Biochemist: The target is a DUF4440 domain-containing protein from Trichinellida: MSNIETELRARNAQMAKAVREGNATAVANIYAEDCHFMPHSMQPTVGRKAVEAYMKQDFNEGVKMATVQSDEVHAMGDFAFQRGTYKLDGNRGPETGAYVYIWKKIGAEWYIYIDCFNVIQQASG

The starting minibinder is: MSENLPPELRQLRRIVRELIRRIEETIRRGADDPEYRRGLREADRNAIDELERFLDWLERQYQ

Folding the sequences together gives this model.
Amino acid sequence: MSNIETELRARNAQMAKAVREGNATAVANIYAEDCHFMPHSMQPTVGRKAVEAYMKQDFNEGVKMATVQSDEVHAMGDFAFQRGTYKLDGNRGPETGAYVYIWKKIGAEWYIYIDCFNVIQQASG
Amino acid sequence: MSENLPPELRQLRRIVRELIRRIEETIRRGADDPEYRRGLREADRNAIDELERFLDWLERQYQ
């Protein structure tokens, strides 16, 4: 029997792998088809396409790596809530920030339903 | 927002309100920045609205 932290860690690892590979589609596939995507000071969007486009832009600007630290996780039925900090790294130098993922279990798998994050320290480059 | 909410829902509410507070601080820090006011402020307000609507929807599922 796996706990919610183990399941979400596996999904976070899949996302990190997709980022290292520059695979924006694979990143977007971690999100629900109807996900709400709320990057720092950008208009919220609905749907994977905006996530994919955002990630393509990040990769074009030199992002090579994403590390996620999970500070707390709570499960409630088919929803789970993960809060923590992140680091993006690559050619433009590191960016750090804080995020909340609200995950939704769809079938047998967890998908990001709401992703809202804010930048704490922007890349210098 | 009833104190009878499930413990996990109370934690979600705390986390979401903490996030909203961070966005509100971004709005306050940008108050004197014309570039921020031109469009980024509205984006941040819309994000708050989305978060509040989600929290309201979620809480209704447990009443």

Structural biologist: All structures and effects on binding here are computed, so they are plausible estimates rather than measurements.

Biochemist: The first mutant changes binder Ile15 to Asp, Ala43 to Trp and Tyr62 to Val. On the target, Ile15 touches Glu72, Arg83 and Val100, Ala43 touches Met42 and Gln43, and Tyr62 touches Met76. What happens?

Structural biologist: Predicted binding is greatly reduced, with no reliable placement of the binder. Buried charge or excess bulk could be responsible, but the mutations aren't separated. The starting design remains the incumbent, our best so far.

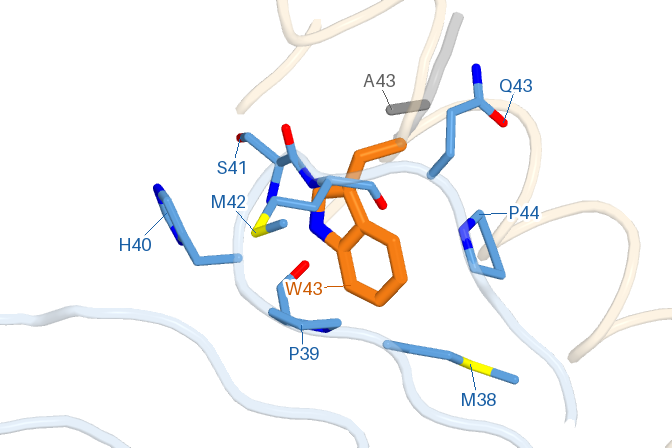
Ala43 to Trp, overlaid on the earlier pose near target Met42 and Gln43, with the old side chain gray, the new orange and target residues blue. Each close-up shows one of several predicted models, with close polar atoms joined by dashes; some don't hold up in repeat predictions, and the text doesn't count them.

Biochemist: What about Leu51 to Phe? The leucine rests against target Met38.

Structural biologist: That sharply reduces predicted binding and leaves the complex uncertain. A rigid aromatic ring probably fits this space poorly.

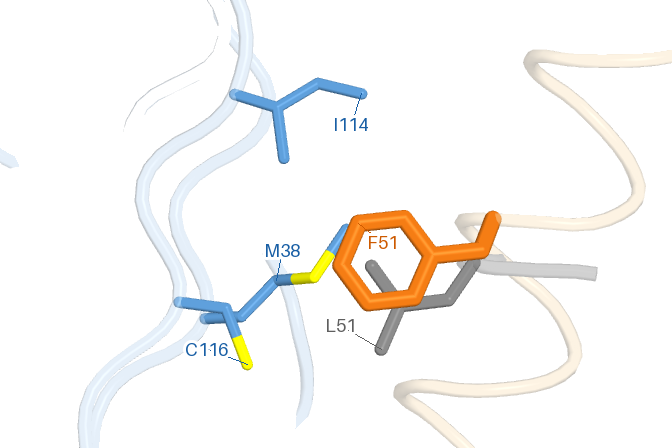
Leu51 to Phe, beside target Met38, Ile114 and Cys116.

Biochemist: And Glu8 to Gln, Ile15 to Asn and Tyr36 to Phe? Glu8 touches target Met76, Ile15 reaches target Val100, and Tyr36 grazes target Ser41.

Structural biologist: Predicted binding is much reduced, and no convincing arrangement emerges. Asparagine may sacrifice isoleucine's nonpolar packing, though any of the three could contribute.

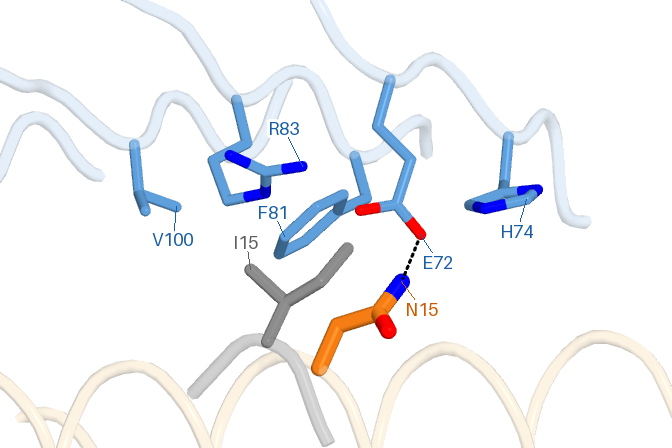
Ile15 to Asn, among target Glu72, Arg83 and Val100.

Biochemist: Suppose only Tyr36, with its marginal contact to target Ser41, changes to His.

Structural biologist: Predicted binding is reduced. Histidine makes no persistent target contact, while binder Ala43 and Ala47 settle against target Ser41 and Met38 respectively. That suggests a small shift, but doesn't explain the loss.

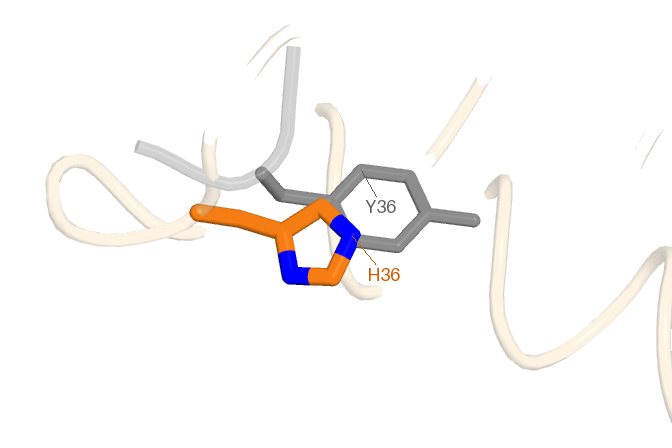
Tyr36 to His, with the old binder overlaid on the new pose.

Biochemist: Take Glu8 to Asn, Asn46 to Gln and Leu51 to Arg. On the target, Glu8 meets Met76, Asn46 hydrogen-bonds to Gln43 and touches Pro44, and Leu51 meets Met38.

Structural biologist: Together they greatly reduce predicted binding, leaving no dependable pose. Arginine's charge in a nonpolar spot is one suspect, though it isn't isolated.

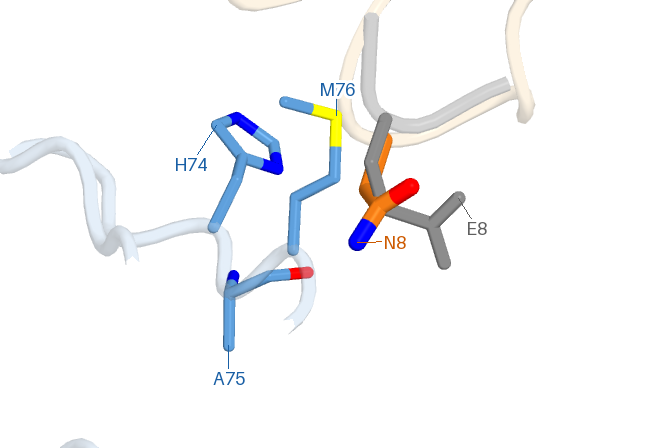
Glu8 to Asn, overlaid on the earlier pose near target His74 and Met76.

Biochemist: What does Ile15 to Asp do alone, given isoleucine's packing against target Glu72, Arg83 and Val100?

Structural biologist: Predicted binding is severely reduced, and the binder's position is unresolved. Aspartate likely removes hydrophobic contact while bringing negative charge near Glu72. This mutation could by itself account for the first mutant's loss.

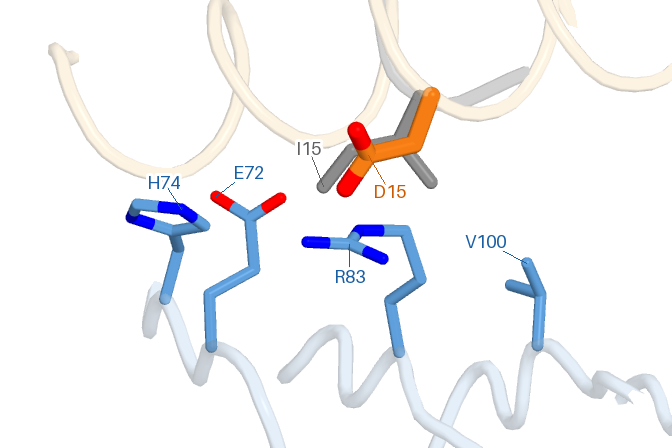
Ile15 to Asp, overlaid on the earlier pose beside target Glu72, Arg83 and Val100.

Biochemist: And Leu51 to Lys, at the contact with target Met38?

Structural biologist: There is a large reduction in predicted binding, without a trustworthy complex. Lysine is flexible, but shielding its charged tip from water is probably costly.

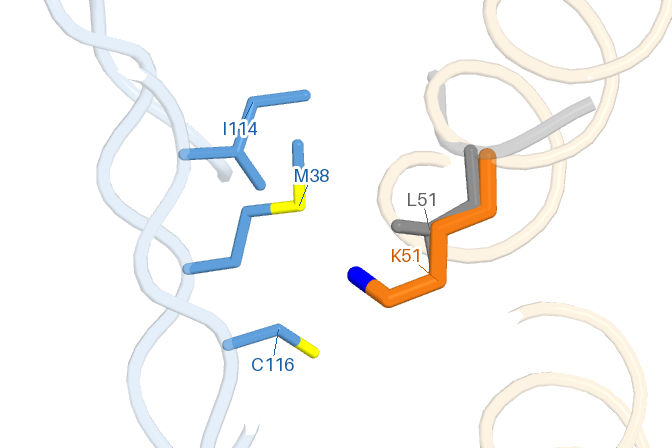
Leu51 to Lys, overlaid on the earlier pose near target Met38 and Ile114.

Biochemist: How about Gln11 to Tyr, Tyr36 to Thr and Leu40 to Thr? Gln11 lies against target His74, and the others brush target Ser41.

Structural biologist: Predicted binding is greatly reduced, with no clear docking. Threonine branches close to the backbone and may unsettle the helices, but I can't assign the loss to one mutation.

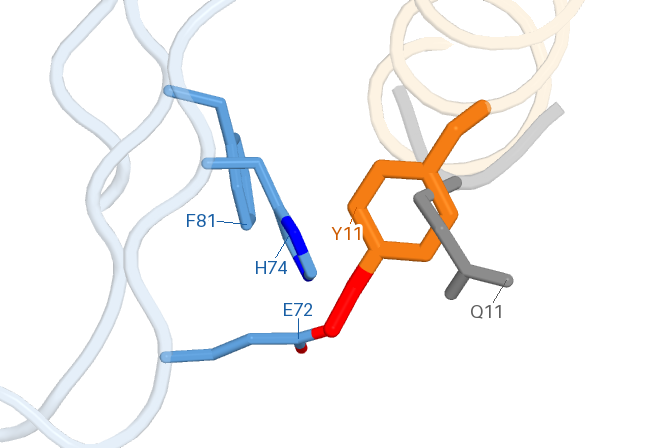
Gln11 to Tyr, near target Glu72, His74 and Phe81.

Biochemist: Binder Tyr62 leans on target Met76. What follows from Tyr62 to Leu?

Structural biologist: Predicted binding is essentially unchanged. Leucine still touches Met76, although binder Leu58 no longer does. The ring seems dispensable here, but the incumbent keeps its tyrosine.

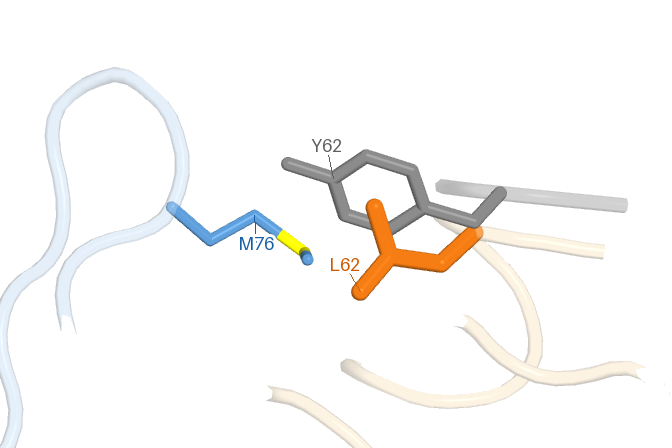
Tyr62 to Leu, beside target Met76.

Biochemist: Consider Gln11 to Glu, Gly39 to His and Leu40 to Gly. Gln11 contacts target His74, while Gly39 and Leu40 skim target Gln43 and Ser41 respectively.

Structural biologist: This mutant has much reduced predicted binding and no credible pose. Glutamate might repel target Glu72, or glycine might loosen the third helix; their effects can't be untangled.

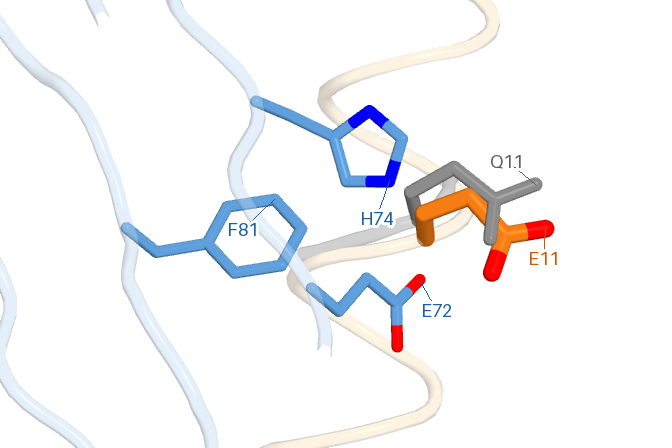
Gln11 to Glu, near target Glu72 and His74.

Biochemist: What about Arg22 to Ile? The arginine sits against target Asn118.

Structural biologist: Predicted binding is reduced, and the placement becomes doubtful. Isoleucine presumably lacks the reach and polar tip that suit an asparagine neighbor.

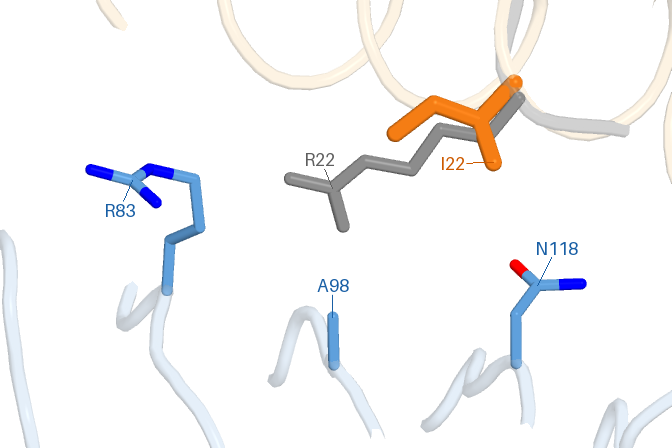
Arg22 to Ile, near target Ala98 and Asn118.

Biochemist: Now Glu8 to Lys, Ala43 to Leu and Asp44 to His. On the target, Glu8 touches Met76, Ala43 touches Met42 and Gln43, and Asp44 hydrogen-bonds to Ser41's backbone and side chain.

Structural biologist: Predicted binding is strongly reduced, with the interface too uncertain to read. Larger residues may crowd that target loop and disrupt the hydrogen bonds, though the charge reversal could also matter.

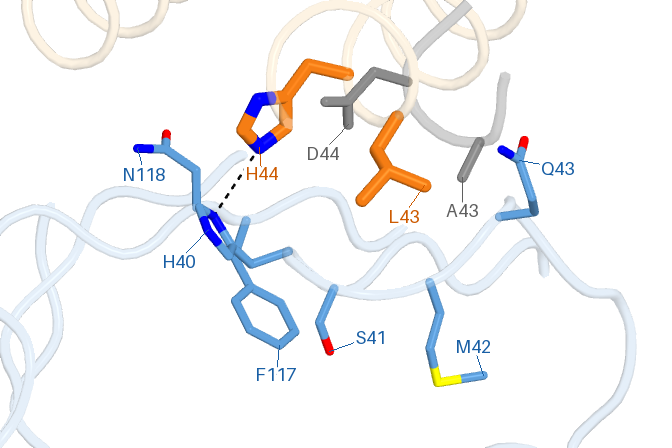
Ala43 to Leu and Asp44 to His, along target Ser41, Met42 and Gln43.

Biochemist: And Glu8 to Asn, Leu19 to Ile and Ala43 to Glu? Leu19 covers target Val100 and Cys116, and the others have the contacts just described.

Structural biologist: Again predicted binding is far reduced, and no pose is reliable. Altered branching at position 19 or charge at 43 could spoil the fit, but neither is examined alone.

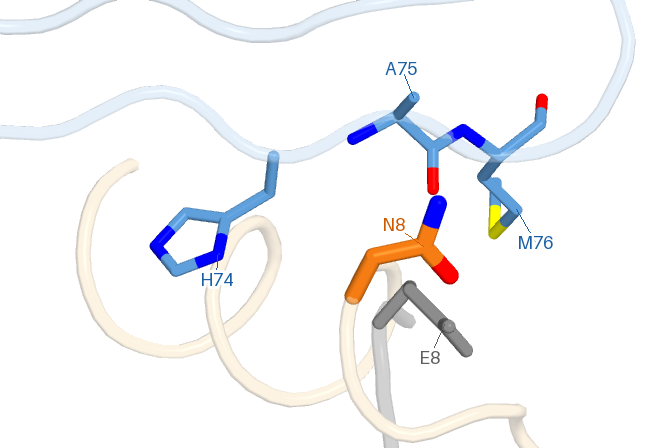
Glu8 to Asn, overlaid on the earlier pose beside target Ala75 and Met76.

Biochemist: What of Tyr36 to Phe by itself? The tyrosine only just reaches target Ser41.

Structural biologist: It greatly reduces predicted binding, and the binder finds no definite position. Only a hydroxyl is removed. Since histidine costs less, a polar group may help here, but so faint a contact doesn't explain the effect.

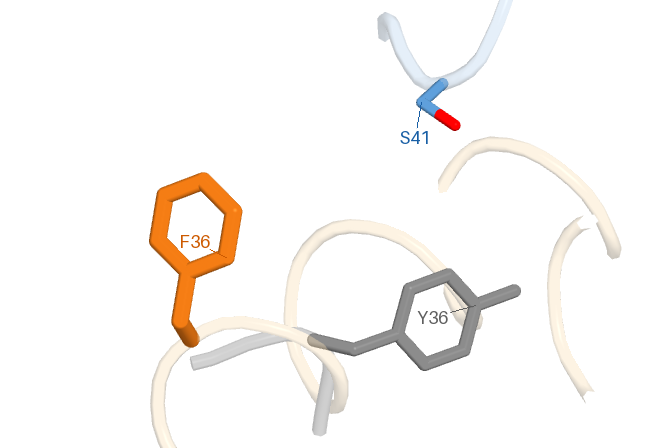
Tyr36 to Phe, near target Ser41.

Biochemist: Consider Gly30 to Asn, Asn46 to Asp and Ala47 to Gln. Gly30 has no stable target contact. Asn46 hydrogen-bonds to target Gln43 and touches Pro44, while Ala47 grazes target Met38 and Pro44.

Structural biologist: Predicted binding is greatly improved, and all three mutations enter the incumbent. Gln47 nestles against Met38 and Pro44 and hydrogen-bonds to the backbone of target Pro39 and Met42. Asp46 keeps the hydrogen bond and packs against Gln43 and Pro44, while Asn30 stays off the interface. Glutamine plausibly fills a gap and secures the loop with its amide, though its share isn't isolated.

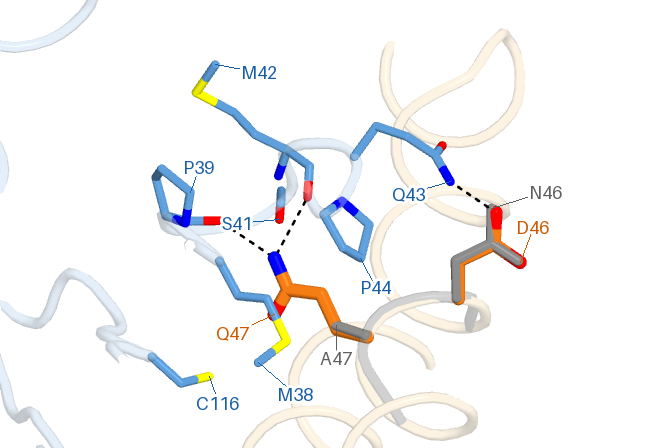
Ala47 to Gln and Asn46 to Asp, beside target Met38, Pro39, Met42, Gln43 and Pro44.

Biochemist: From that incumbent, what does Gln47 to His do, given those backbone bonds to target Pro39 and Met42?

Structural biologist: Predicted binding is sharply reduced, leaving the arrangement unclear. Histidine can form hydrogen bonds, but its ring probably cannot reproduce glutamine's reach and geometry. Gln47 stays.

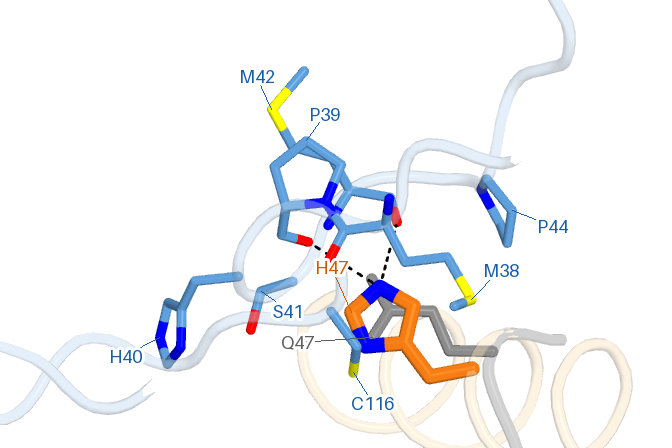
Gln47 to His, near target Met38, Pro39 and Met42.

Biochemist: And Leu51 to Met, where leucine contacts target Met38?

Structural biologist: That improves predicted binding, so Met51 joins the incumbent. It keeps Met38 and also reaches target Ile114, while binder Leu58 picks up target Phe81, a contact also seen in the starting design. Methionine likely fits because it is more pliable than phenylalanine and, unlike lysine or arginine, uncharged.

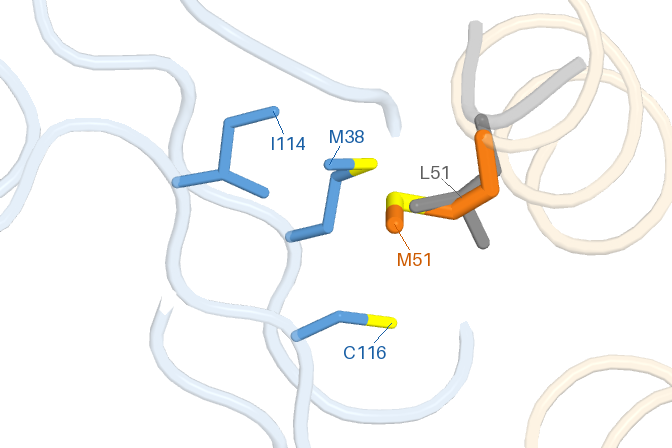
Leu51 to Met, beside target Met38, Ile114 and Cys116.

Biochemist: Take Glu8 to Val, Asp44 to His and Phe54 to Leu. On the target, Glu8 touches Met76, Asp44 hydrogen-bonds to Ser41, and Phe54 sits among Phe79, Ile102, Tyr113 and Ile114.

Structural biologist: Predicted binding is much reduced. Val8 adds target His74 and Phe81, but His44 loses the bond to Ser41's side chain, keeping the backbone one, and Leu54 touches only target His36 and Ile114. Among other shifts, binder Arg22 loses a hydrogen bond to target Asn118. The lost packing and bonds probably outweigh the gains, with no single culprit established.

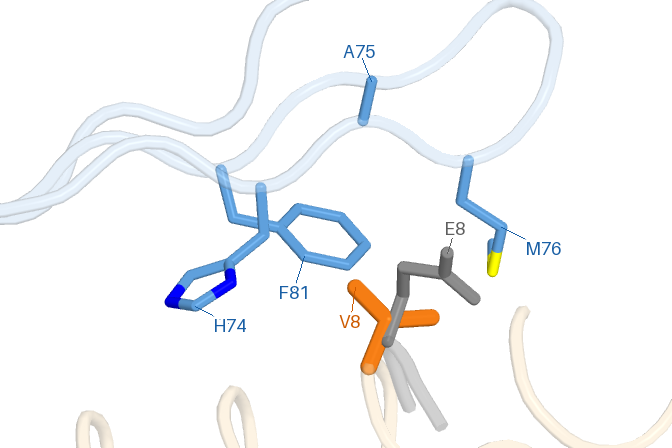
Glu8 to Val, near target His74, Met76 and Phe81.

Biochemist: What about Leu19 to Lys, Asp46 to Tyr and Phe54 to Tyr? Leu19 meets target Val100 and Cys116, Asp46 holds target Gln43 and Pro44, and Phe54 occupies that same hydrophobic patch.

Structural biologist: Predicted binding is greatly reduced, and the binder sits differently. On the target, Lys19 now meets Phe81, Tyr46 hydrogen-bonds to the backbone of Pro39 and Ser41 and touches His40 and Asn118, and Tyr54 meets His36, Met38 and Ile114. Added polarity at two hydrophobic positions may disfavor the original pose, though the bulk at 46 could too.

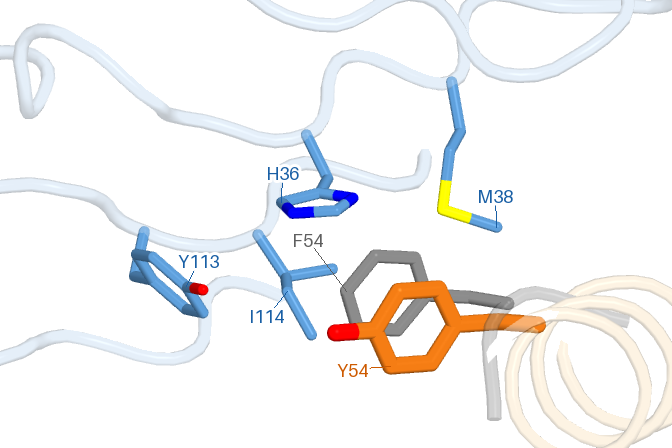
Phe54 to Tyr, with the old binder overlaid on the new pose, near target His36, Met38 and Ile114.

Biochemist: Which design comes out best overall?

Structural biologist: The incumbent carrying Gly30 to Asn, Asn46 to Asp, Ala47 to Gln and Leu51 to Met. Its predicted binding is greatly improved over the start, and its interface is confidently modelled. Its sequence is: MSENLPPELRQLRRIVRELIRRIEETIRRNADDPEYRRGLREADRDQIDEMERFLDWLERQYQ

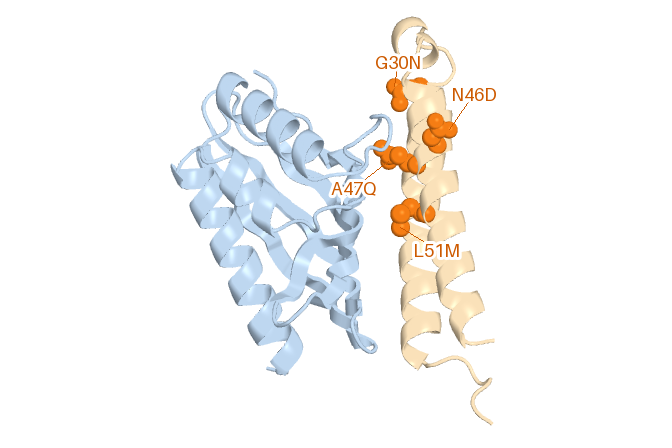
The whole final complex, with the target pale blue, the binder pale orange and side chains that differ from the start as orange spheres.

Biochemist: So what does this target want from a binder?

Structural biologist: The predictions favor hydrophobic side chains across the target's strands: binder Ile15 and Leu19 over target Val100, a flexible Met51 against target Met38 and Ile114, and Phe54 among target Phe79, Ile102, Tyr113 and Ile114. Binder Leu12, Trp57 and Leu58 extend that surface, and position 62 accepts tyrosine or leucine.

Along the target loop from Pro39 to Pro44, they favor a small Ala43 and well-placed hydrogen bonds from the binder: Asp44 to Ser41, Asp46 to Gln43, and Gln47 to the backbone. The preferences at binder positions 19, 43, 44, 46 and 54 rest on contacts and combined mutations, so they are less certain.

They also favor keeping binder Arg22 near target Asn118, and binder Tyr36 despite its scant contact. They argue against aspartate at 15, histidine at 47, and positive charge or a rigid ring at 51.